Q: What is the target?

A: The cell division protein FtsK/SpoIIIE from Actinomycetota, possibly just one domain of it. The binder is an 87-residue helical minibinder.

Q: Here is the target sequence: MSLLEFWPDYGPGPLLTEDGKPADLQSLGLSGELVEELECWNGQYAEEKIPVDGNGDSAWLGEGRSLLLRTRDALACDVEVVVTEPWWGEDPT

And the starting binder: MSEEEVRRIVEEFIEELRRSVAEYRRLKEEVAGDEELSEALREEIQSTIKEYLKRLVELKILMREYLPPKEAKDYIREIHSLLIAMQ

The two are predicted to dock like this:
Amino acid sequence: MSLLEFWPDYGPGPLLTEDGKPADLQSLGLSGELVEELECWNGQYAEEKIPVDGNGDSAWLGEGRSLLLRTRDALACDVEVVVTEPWWGEDPT
Amino acid sequence: MSEEEVRRIVEEFIEELRRSVAEYRRLKEEVAGDEELSEALREEIQSTIKEYLKRLVELKILMREYLPPKEAKDYIREIHSLLIAMQ
Repeated sequence: MSLLEFWPDYGPGPLLTEDGKPADLQSLGLSGELVEELECWNGQYAEEKIPVDGNGDSAWLGEGRSLLLRTRDALACDVEVVVTEPWWGEDPT
Repeated sequence: MSEEEVRRIVEEFIEELRRSVAEYRRLKEEVAGDEELSEALREEIQSTIKEYLKRLVELKILMREYLPPKEAKDYIREIHSLLIAMQ
């Protein structure tokens, strides 16, 4: 059982290992297209995107929620993805 | 720059945020019932949050370079919580 955290921020992401390092997305079996989408979306991160300054960017947040679900569908069943922040539609761990 | 210097800088920033949260909570109670003053305070708080967010970008660079990743994550979560509480 492997655990990844979904936590977009500045720098590599949005998927991190439990010790806070970027996950090796290619080794996880994700398609090159999905990897590129995750990295491009994460590269748009700015502090104004998350709802600490008003409501954030609803389009970017919606894309993130969709990418989270698509990533879970693409990962092996023994790889679990948890969220770290409440705005991803789930209780953070 | 050292891990301990970065930790001190981040903790001082957090203490500054805690003081701002407490001050704005008091001011919100003081102006409660006055629509014009409440609106002006809301605008001031939004401006202050934007200034803190600009400083946070620089702090995240330092934390990523010098702090263990789990420690940096804990600081960032606390900072975001304080910014939300300021509103």

Where is the site?

A: Mostly on target loops, where acidic residues such as Asp9 and Asp53 mix with Trp7, Tyr10 and Val52. A strand adds Glu5 and a helix adds Glu47. All structures and binding effects described here are inferred by computation, not observed. Each step mutates the parent sequence, meaning the best binder so far.

Q: Should p.Lys50Tyr with p.Arg77Asn be considered a gain-of-binding variant?

A: No, it is predicted to lose binding, and has no reliable pose. Binder Lys50, in helix 2, only grazed target Asp53, but Arg77, in helix 3, hydrogen-bonded to the backbone of target Thr84. Asparagine may be too short for that.

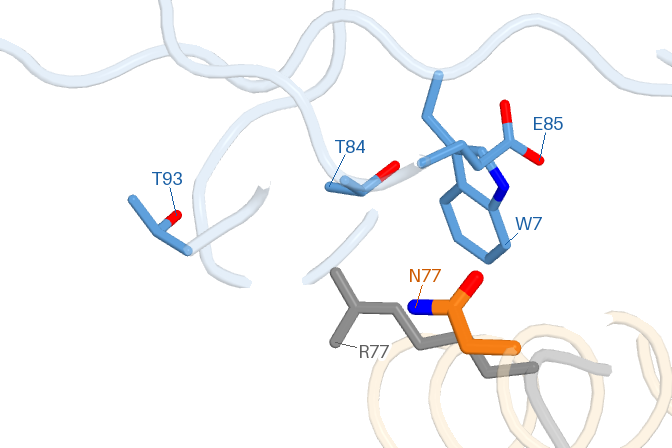
Position 77 in p.Arg77Asn, with the old side chain gray, the new one orange, and target Trp7, Thr84 and Glu85 blue. The close-ups each come from a single predicted structure, whose polar contacts are dashed; the text counts only contacts that most of the models share.

Q: Where does p.Ile49Leu, p.Arg64Lys, p.Lys70Ala and p.Lys73Arg land relative to the parent sequence?

A: On par, by prediction. Binder Arg73 preserves the salt bridge to target Glu5, while Lys64 keeps a hydrogen bond to target Tyr10's backbone and adds a salt bridge to Asp9. Binder positions 49 and 70 had little contact to lose.

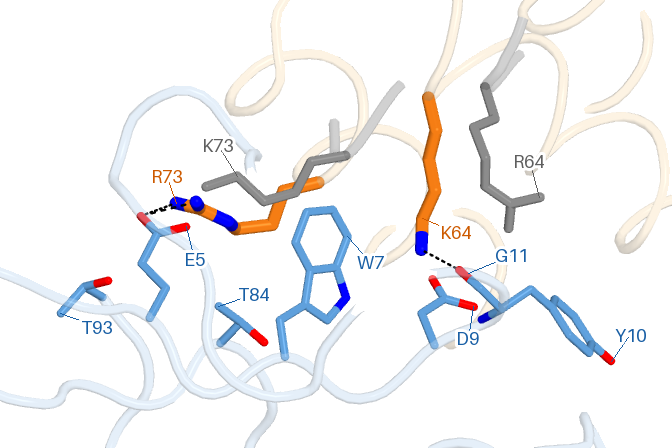
Mutations p.Lys73Arg and p.Arg64Lys near target Glu5, Trp7, Asp9 and Tyr10.

Q: Tell me whether p.Arg64Lys, p.Ile76Thr, p.Leu83Met and p.Gln87Asn affect binding.

A: They don't appear to in the model. Binder Lys64, Thr76 and Asn87 keep their partners, target Tyr10, Trp7 and Val52 respectively. Binder Met83 settles against Val52, but Val57 leaves target Tyr10, so the changes may cancel.

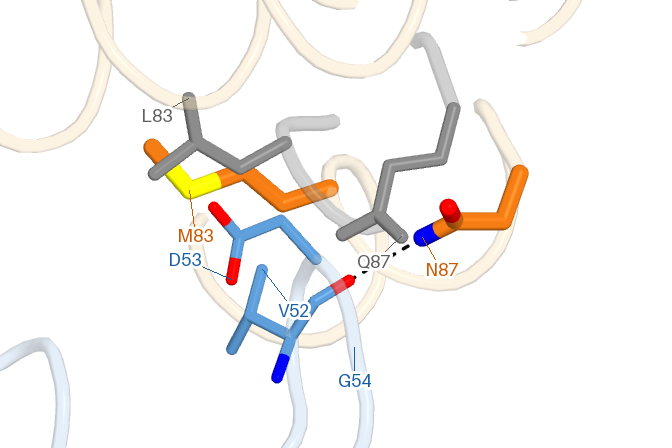
Mutations p.Gln87Asn and p.Leu83Met beside target Val52 and Asp53.

Q: Is p.Lys60Thr, p.Arg77Met, p.Leu83Arg and p.Ile84Arg an upgrade or a downgrade?

A: A large predicted downgrade, with no dependable pose. Binder Lys60, in helix 2, bridged target Asp9 and Glu47, which short, neutral threonine cannot do. The new arginines also put charge beside hydrophobic target Val52.

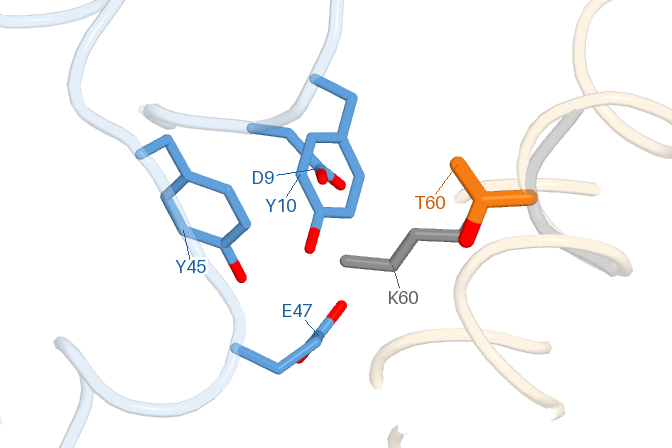
Mutation p.Lys60Thr overlaid on the parent pose, near target Asp9, Tyr45 and Glu47.

Q: Does p.Leu56Asn with p.Lys60Trp gain binding?

A: No, predicted binding falls sharply and the pose is uncertain. Binder Leu56 lay against target Glu47 while Lys60 paired with its charge. A small polar residue and a bulky neutral ring probably replace neither role.

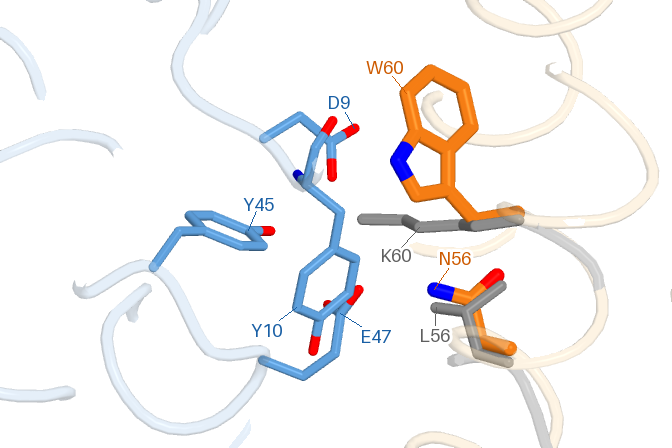
Mutations p.Lys60Trp and p.Leu56Asn overlaid on the parent pose, near target Asp9 and Glu47.

Q: Where does p.Leu53Glu, p.Lys70His, p.Ile76Met and p.Gln87Glu land?

A: Far below the parent sequence in predicted binding, without a settled pose. Binder Leu53 rested on target Glu47 and Asp53, so a glutamate there plausibly meets repulsion. Binder Glu87 adds more negative charge facing an acidic target.

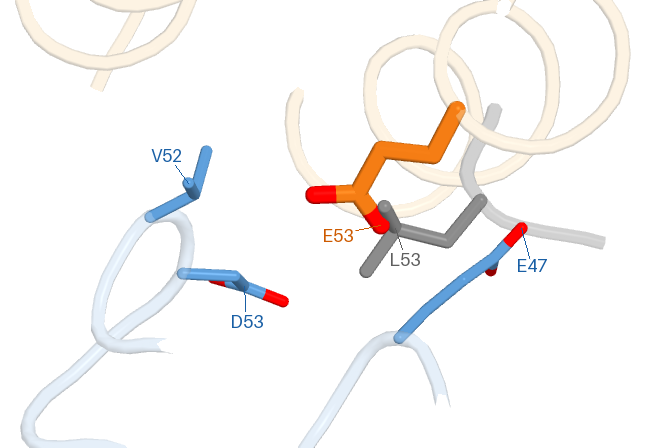
Mutation p.Leu53Glu among target Glu47, Val52 and Asp53.

Q: Do p.Ile49Ala, p.Lys70Asn, p.Arg77Ala and p.Gln87Glu affect binding?

A: They seem to: modelled binding weakens greatly, and no clear pose emerges. Binder Ala77 cannot make arginine's hydrogen bond to target Thr84. Position 87, which bonded to target Val52's backbone, again turns acidic. Either could matter.

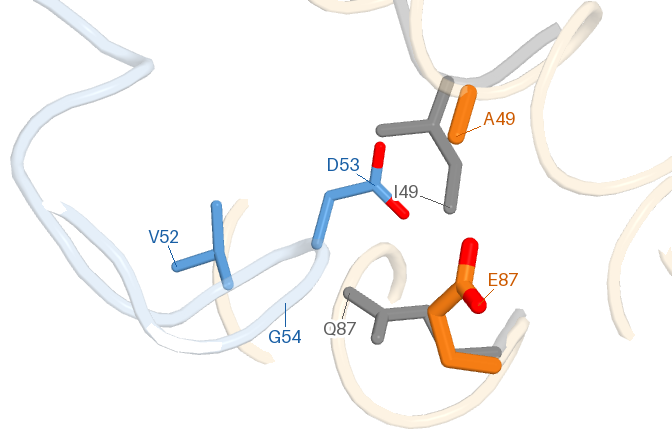
Mutations p.Gln87Glu and p.Ile49Ala near target Val52, Asp53 and Gly54.

Q: Upgrade or downgrade for p.Val57Ser, p.Lys70His and p.Lys73Phe?

A: A steep predicted downgrade, with placement uncertain. Binder Lys73 formed a salt bridge with target Glu5 and lay on Trp7; phenylalanine offers no charge. Serine also has less nonpolar surface than binder Val57 presented to target Tyr10.

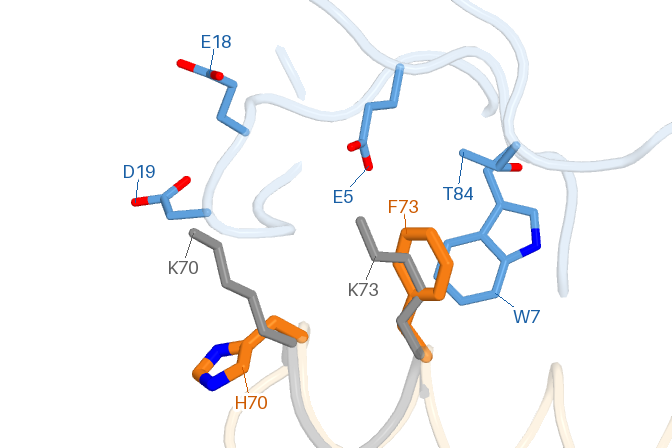
Mutations p.Lys73Phe and p.Lys70His overlaid on the parent pose, near target Glu5, Trp7 and Glu18.

Q: Is p.Leu53Arg, p.Lys60Trp and p.His80Tyr a gain-of-binding variant?

A: No, a heavy loss is predicted, with no convincing pose. Binder Lys60's salt bridges are again impossible, and Arg53 apparently cannot compensate. Tyrosine may also crowd target Ile50 and Val52, where binder His80 sat.

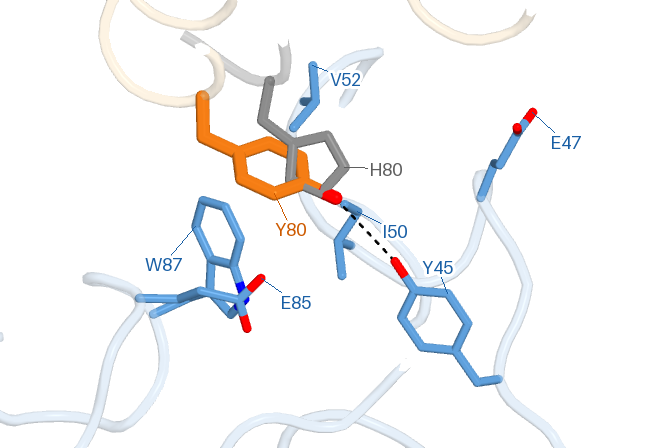
Mutation p.His80Tyr near target Ile50, Val52 and Trp87.

Q: Where does p.Ile76Thr with p.Ile84Leu land?

A: Far above the parent sequence in the predictions, so both mutations carry forward. Binder Thr76 stays on target Trp7, while Leu84 only brushes Val52 and its neighbours. Elsewhere, binder Leu83 meets target Val52, and Lys70 and Gln87 gain hydrogen bonds to the backbones of target Asp19 and Pro51. Helix 3 may sit better overall, since the mutated residues' own contacts explain little.

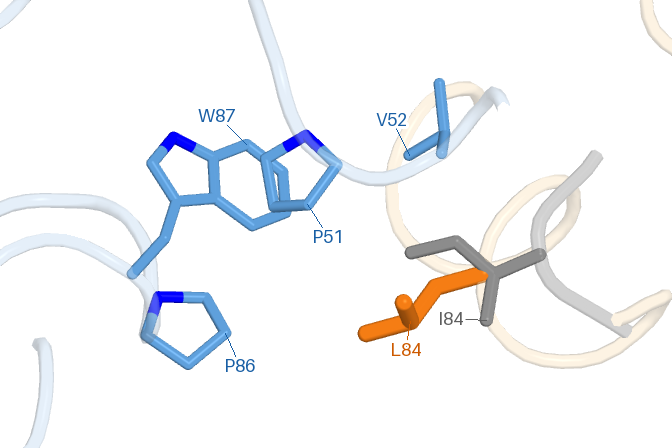
Mutation p.Ile84Leu beside target Pro51, Val52 and Trp87.

Q: Tell me whether p.Lys70Tyr, p.Lys73Tyr and p.Gln87Ala affect binding.

A: They seem to: predicted binding drops steeply and the pose becomes unreliable. Binder Tyr73 cannot form the salt bridge to target Glu5, and Ala87 lacks the amide that suited the target backbone at Pro51 and Gly54.

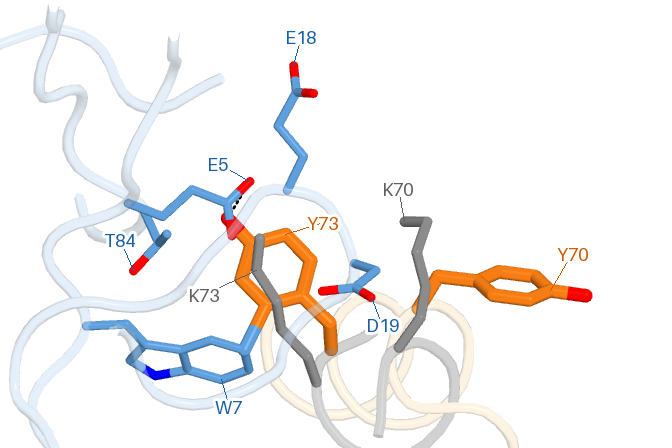
Mutations p.Lys73Tyr and p.Lys70Tyr near target Glu5, Trp7 and Asp19.

Q: Is p.Tyr24Phe, p.Arg64Ala, p.Leu83Phe and p.Gln87Asn an upgrade or a downgrade?

A: A predicted downgrade. Binder Phe83 and Asn87 both engage target Val52, position 24 is off the interface, and Ala64 gives up only faint contacts. However, binder Lys50 loses its salt bridge to target Asp53, and Leu56 leaves target Glu47. Which mutation causes this is unclear.

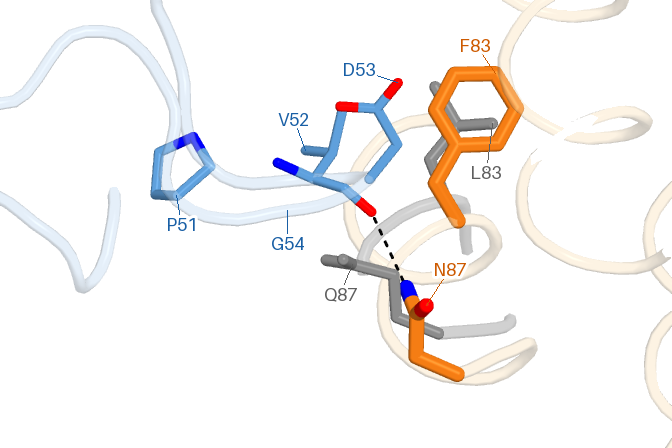
Mutations p.Gln87Asn and p.Leu83Phe near target Pro51, Val52 and Asp53.

Q: Should p.Lys60Val, p.Arg64Leu and p.Thr76Leu count as gaining binding?

A: No, the predicted loss is large and no firm pose results. Valine can reproduce neither binder Lys60's salt bridges nor its hydrogen bond to target Tyr45. That seems likelier to matter than binder Arg64's glancing contacts, though Leu76 could also disturb the fit on target Trp7.

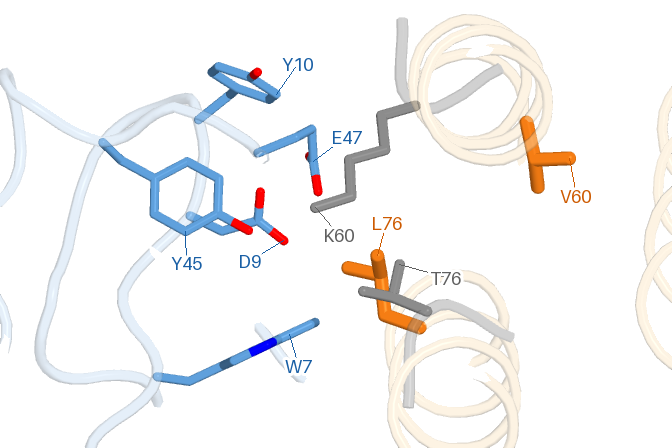
Mutations p.Lys60Val and p.Thr76Leu overlaid on the parent pose, near target Trp7, Asp9 and Glu47.

Q: Where does p.Arg64Met with p.Lys70Asp land?

A: Far below the parent sequence, by prediction, with its pose in doubt. Binder Lys70's hydrogen bond to target Asp19 ran backbone to backbone, so it needs no lysine. Aspartate may instead be repelled by target Glu18 and Asp19, and binder Met64 removes another positive charge.

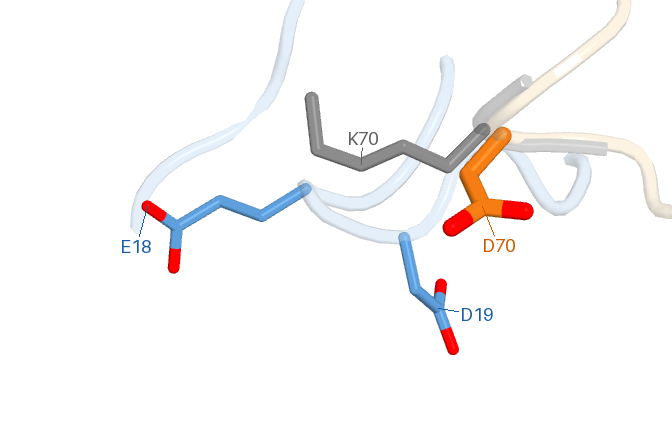
Mutation p.Lys70Asp facing target Glu18 and Asp19.

Q: Do p.Gln46Arg, p.Leu53Ile and p.Leu83Phe affect binding?

A: They seem to: predicted binding improves, and all three carry forward. Binder Arg46 brings positive charge near target Asp53, Ile53 stays against target Glu47, and Phe83 covers target Val52. Binder His80 also gains contacts with Glu47 and Val52. No single mutation can take the credit.

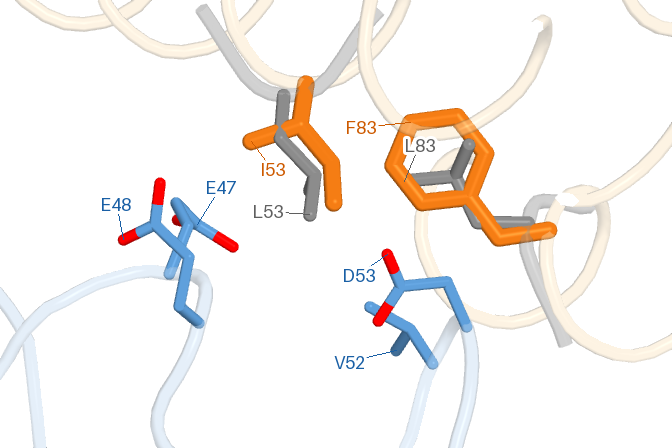
Mutations p.Leu53Ile and p.Leu83Phe near target Glu47, Val52 and Asp53.

Q: Upgrade or downgrade for p.Ile61Phe, p.Arg64Ala, p.His80Arg and p.Gln87Asn?

A: A predicted upgrade, giving a new parent sequence. Where histidine hydrogen-bonded to target Glu47 and Glu85, binder Arg80 forms salt bridges, and it also bonds to target Tyr45. Binder Phe61 reaches target Tyr10, which isoleucine did not steadily touch. Ala64 loses little and Asn87 keeps the bond to target Val52's backbone. The added charge pairing and aromatic contact plausibly both help.

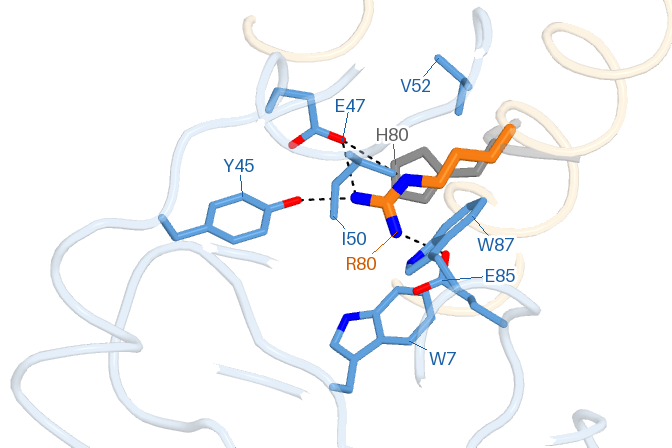
Mutation p.His80Arg among target Tyr45, Glu47 and Glu85.

Q: Is p.Leu56Tyr, p.Lys60Glu and p.Arg77Glu a gain-of-binding variant?

A: No, it is predicted to bind far more weakly, with no trustworthy pose. Binder Lys60 paired with target Asp9 and Glu47, and Arg77 with target Glu5. Reversing both charges probably turns attraction into repulsion, while Tyr56 adds bulk beside Glu47.

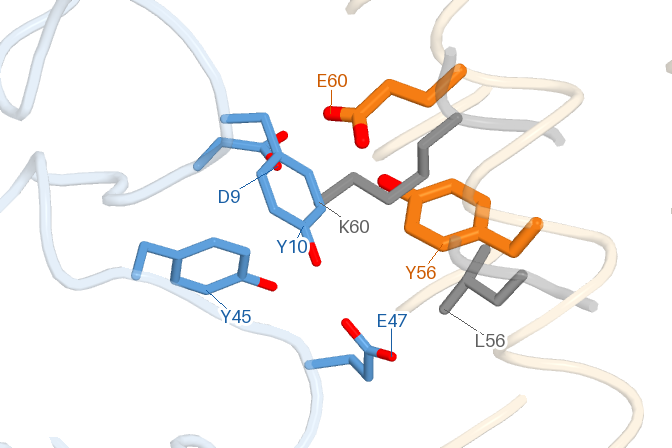
Mutations p.Lys60Glu and p.Leu56Tyr near target Asp9, Tyr45 and Glu47.

Q: Where does p.Ile9Ala, p.Val10Thr, p.Lys54Glu and p.Leu84Ile land?

A: Far below the parent sequence in the model. Binder Ile84 still meets target Val52 and the other three make no steady contact, so their contacts don't explain it. Binder Lys60 does lose its bond to target Tyr45. Ala9 and Thr10, in helix 1, might loosen the binder's own fold.

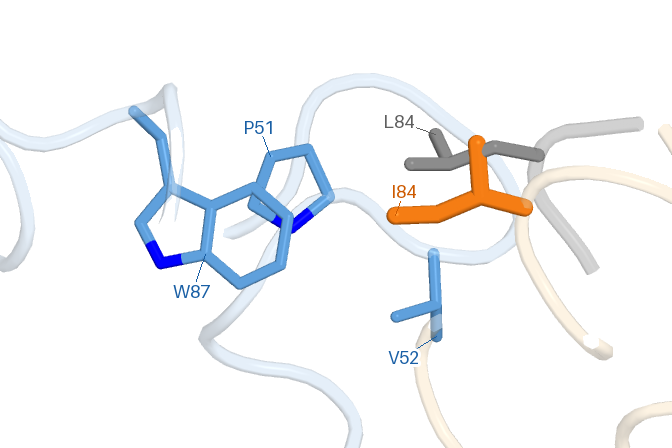
Mutation p.Leu84Ile beside target Pro51, Val52 and Trp87.

Q: Tell me whether p.Lys50Arg, p.Ile53Leu, p.Leu56Glu and p.Lys73Tyr affect binding.

A: They seem to: predicted binding weakens severely, leaving no credible pose. Binder Glu56 puts an acid where leucine touched target Glu47, and Tyr73 forfeits the salt bridge to target Glu5. The other two swaps are chemically mild.

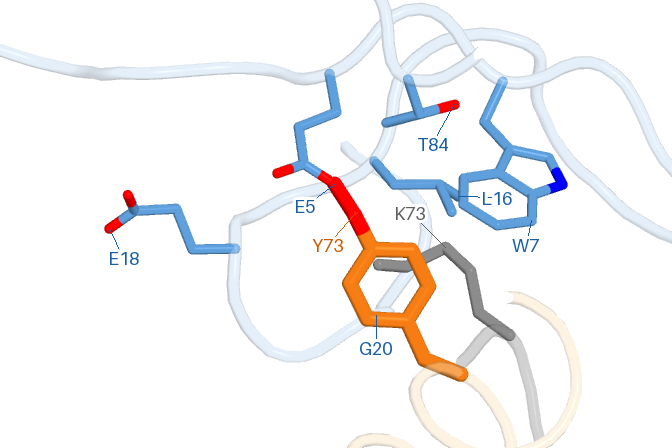
Mutation p.Lys73Tyr near target Glu5, Trp7 and Leu16.

Q: Which design comes out best?

A: The one combining p.Ile76Thr and p.Ile84Leu, then p.Gln46Arg, p.Leu53Ile and p.Leu83Phe, then p.Ile61Phe, p.Arg64Ala, p.His80Arg and p.Gln87Asn. It is predicted to bind far better than the start, with a confidently modelled interface.

Its sequence is: MSEEEVRRIVEEFIEELRRSVAEYRRLKEEVAGDEELSEALREEIRSTIKEYIKRLVELKFLMAEYLPPKEAKDYTREIRSLFLAMN

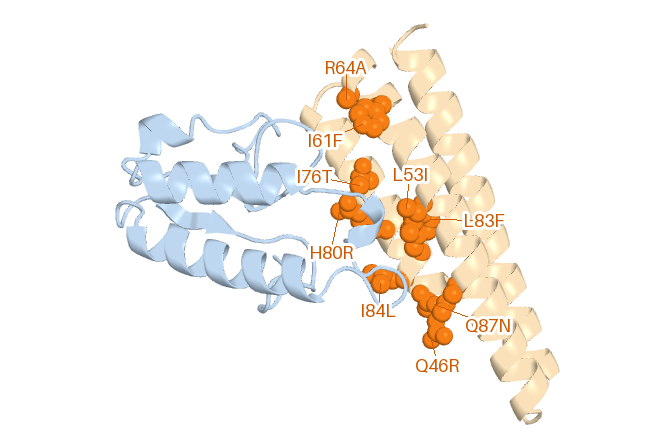
The final complex, target pale blue and binder pale orange, with side chains that differ from the start as orange spheres.

Q: What does this target want from a binder?

A: The predictions favor long, positive side chains at binder positions 60, 73, 77 and 80, pairing with target Glu5, Asp9, Glu47 and Glu85. Around these they favor nonpolar residues at binder 53, 56 and 57 against target Glu47, phenylalanine at 61 on target Tyr10, and phenylalanine and leucine at 83 and 84 over target Val52. Threonine at binder 76 suits target Trp7, and an amide at 87 suits the backbone near Val52.

They disfavor acids at binder 53, 56, 60, 70, 77 and 87, aromatics at 73, and every tested replacement of Lys60. Since mutations always come in groups, each preference is an inference from combined effects.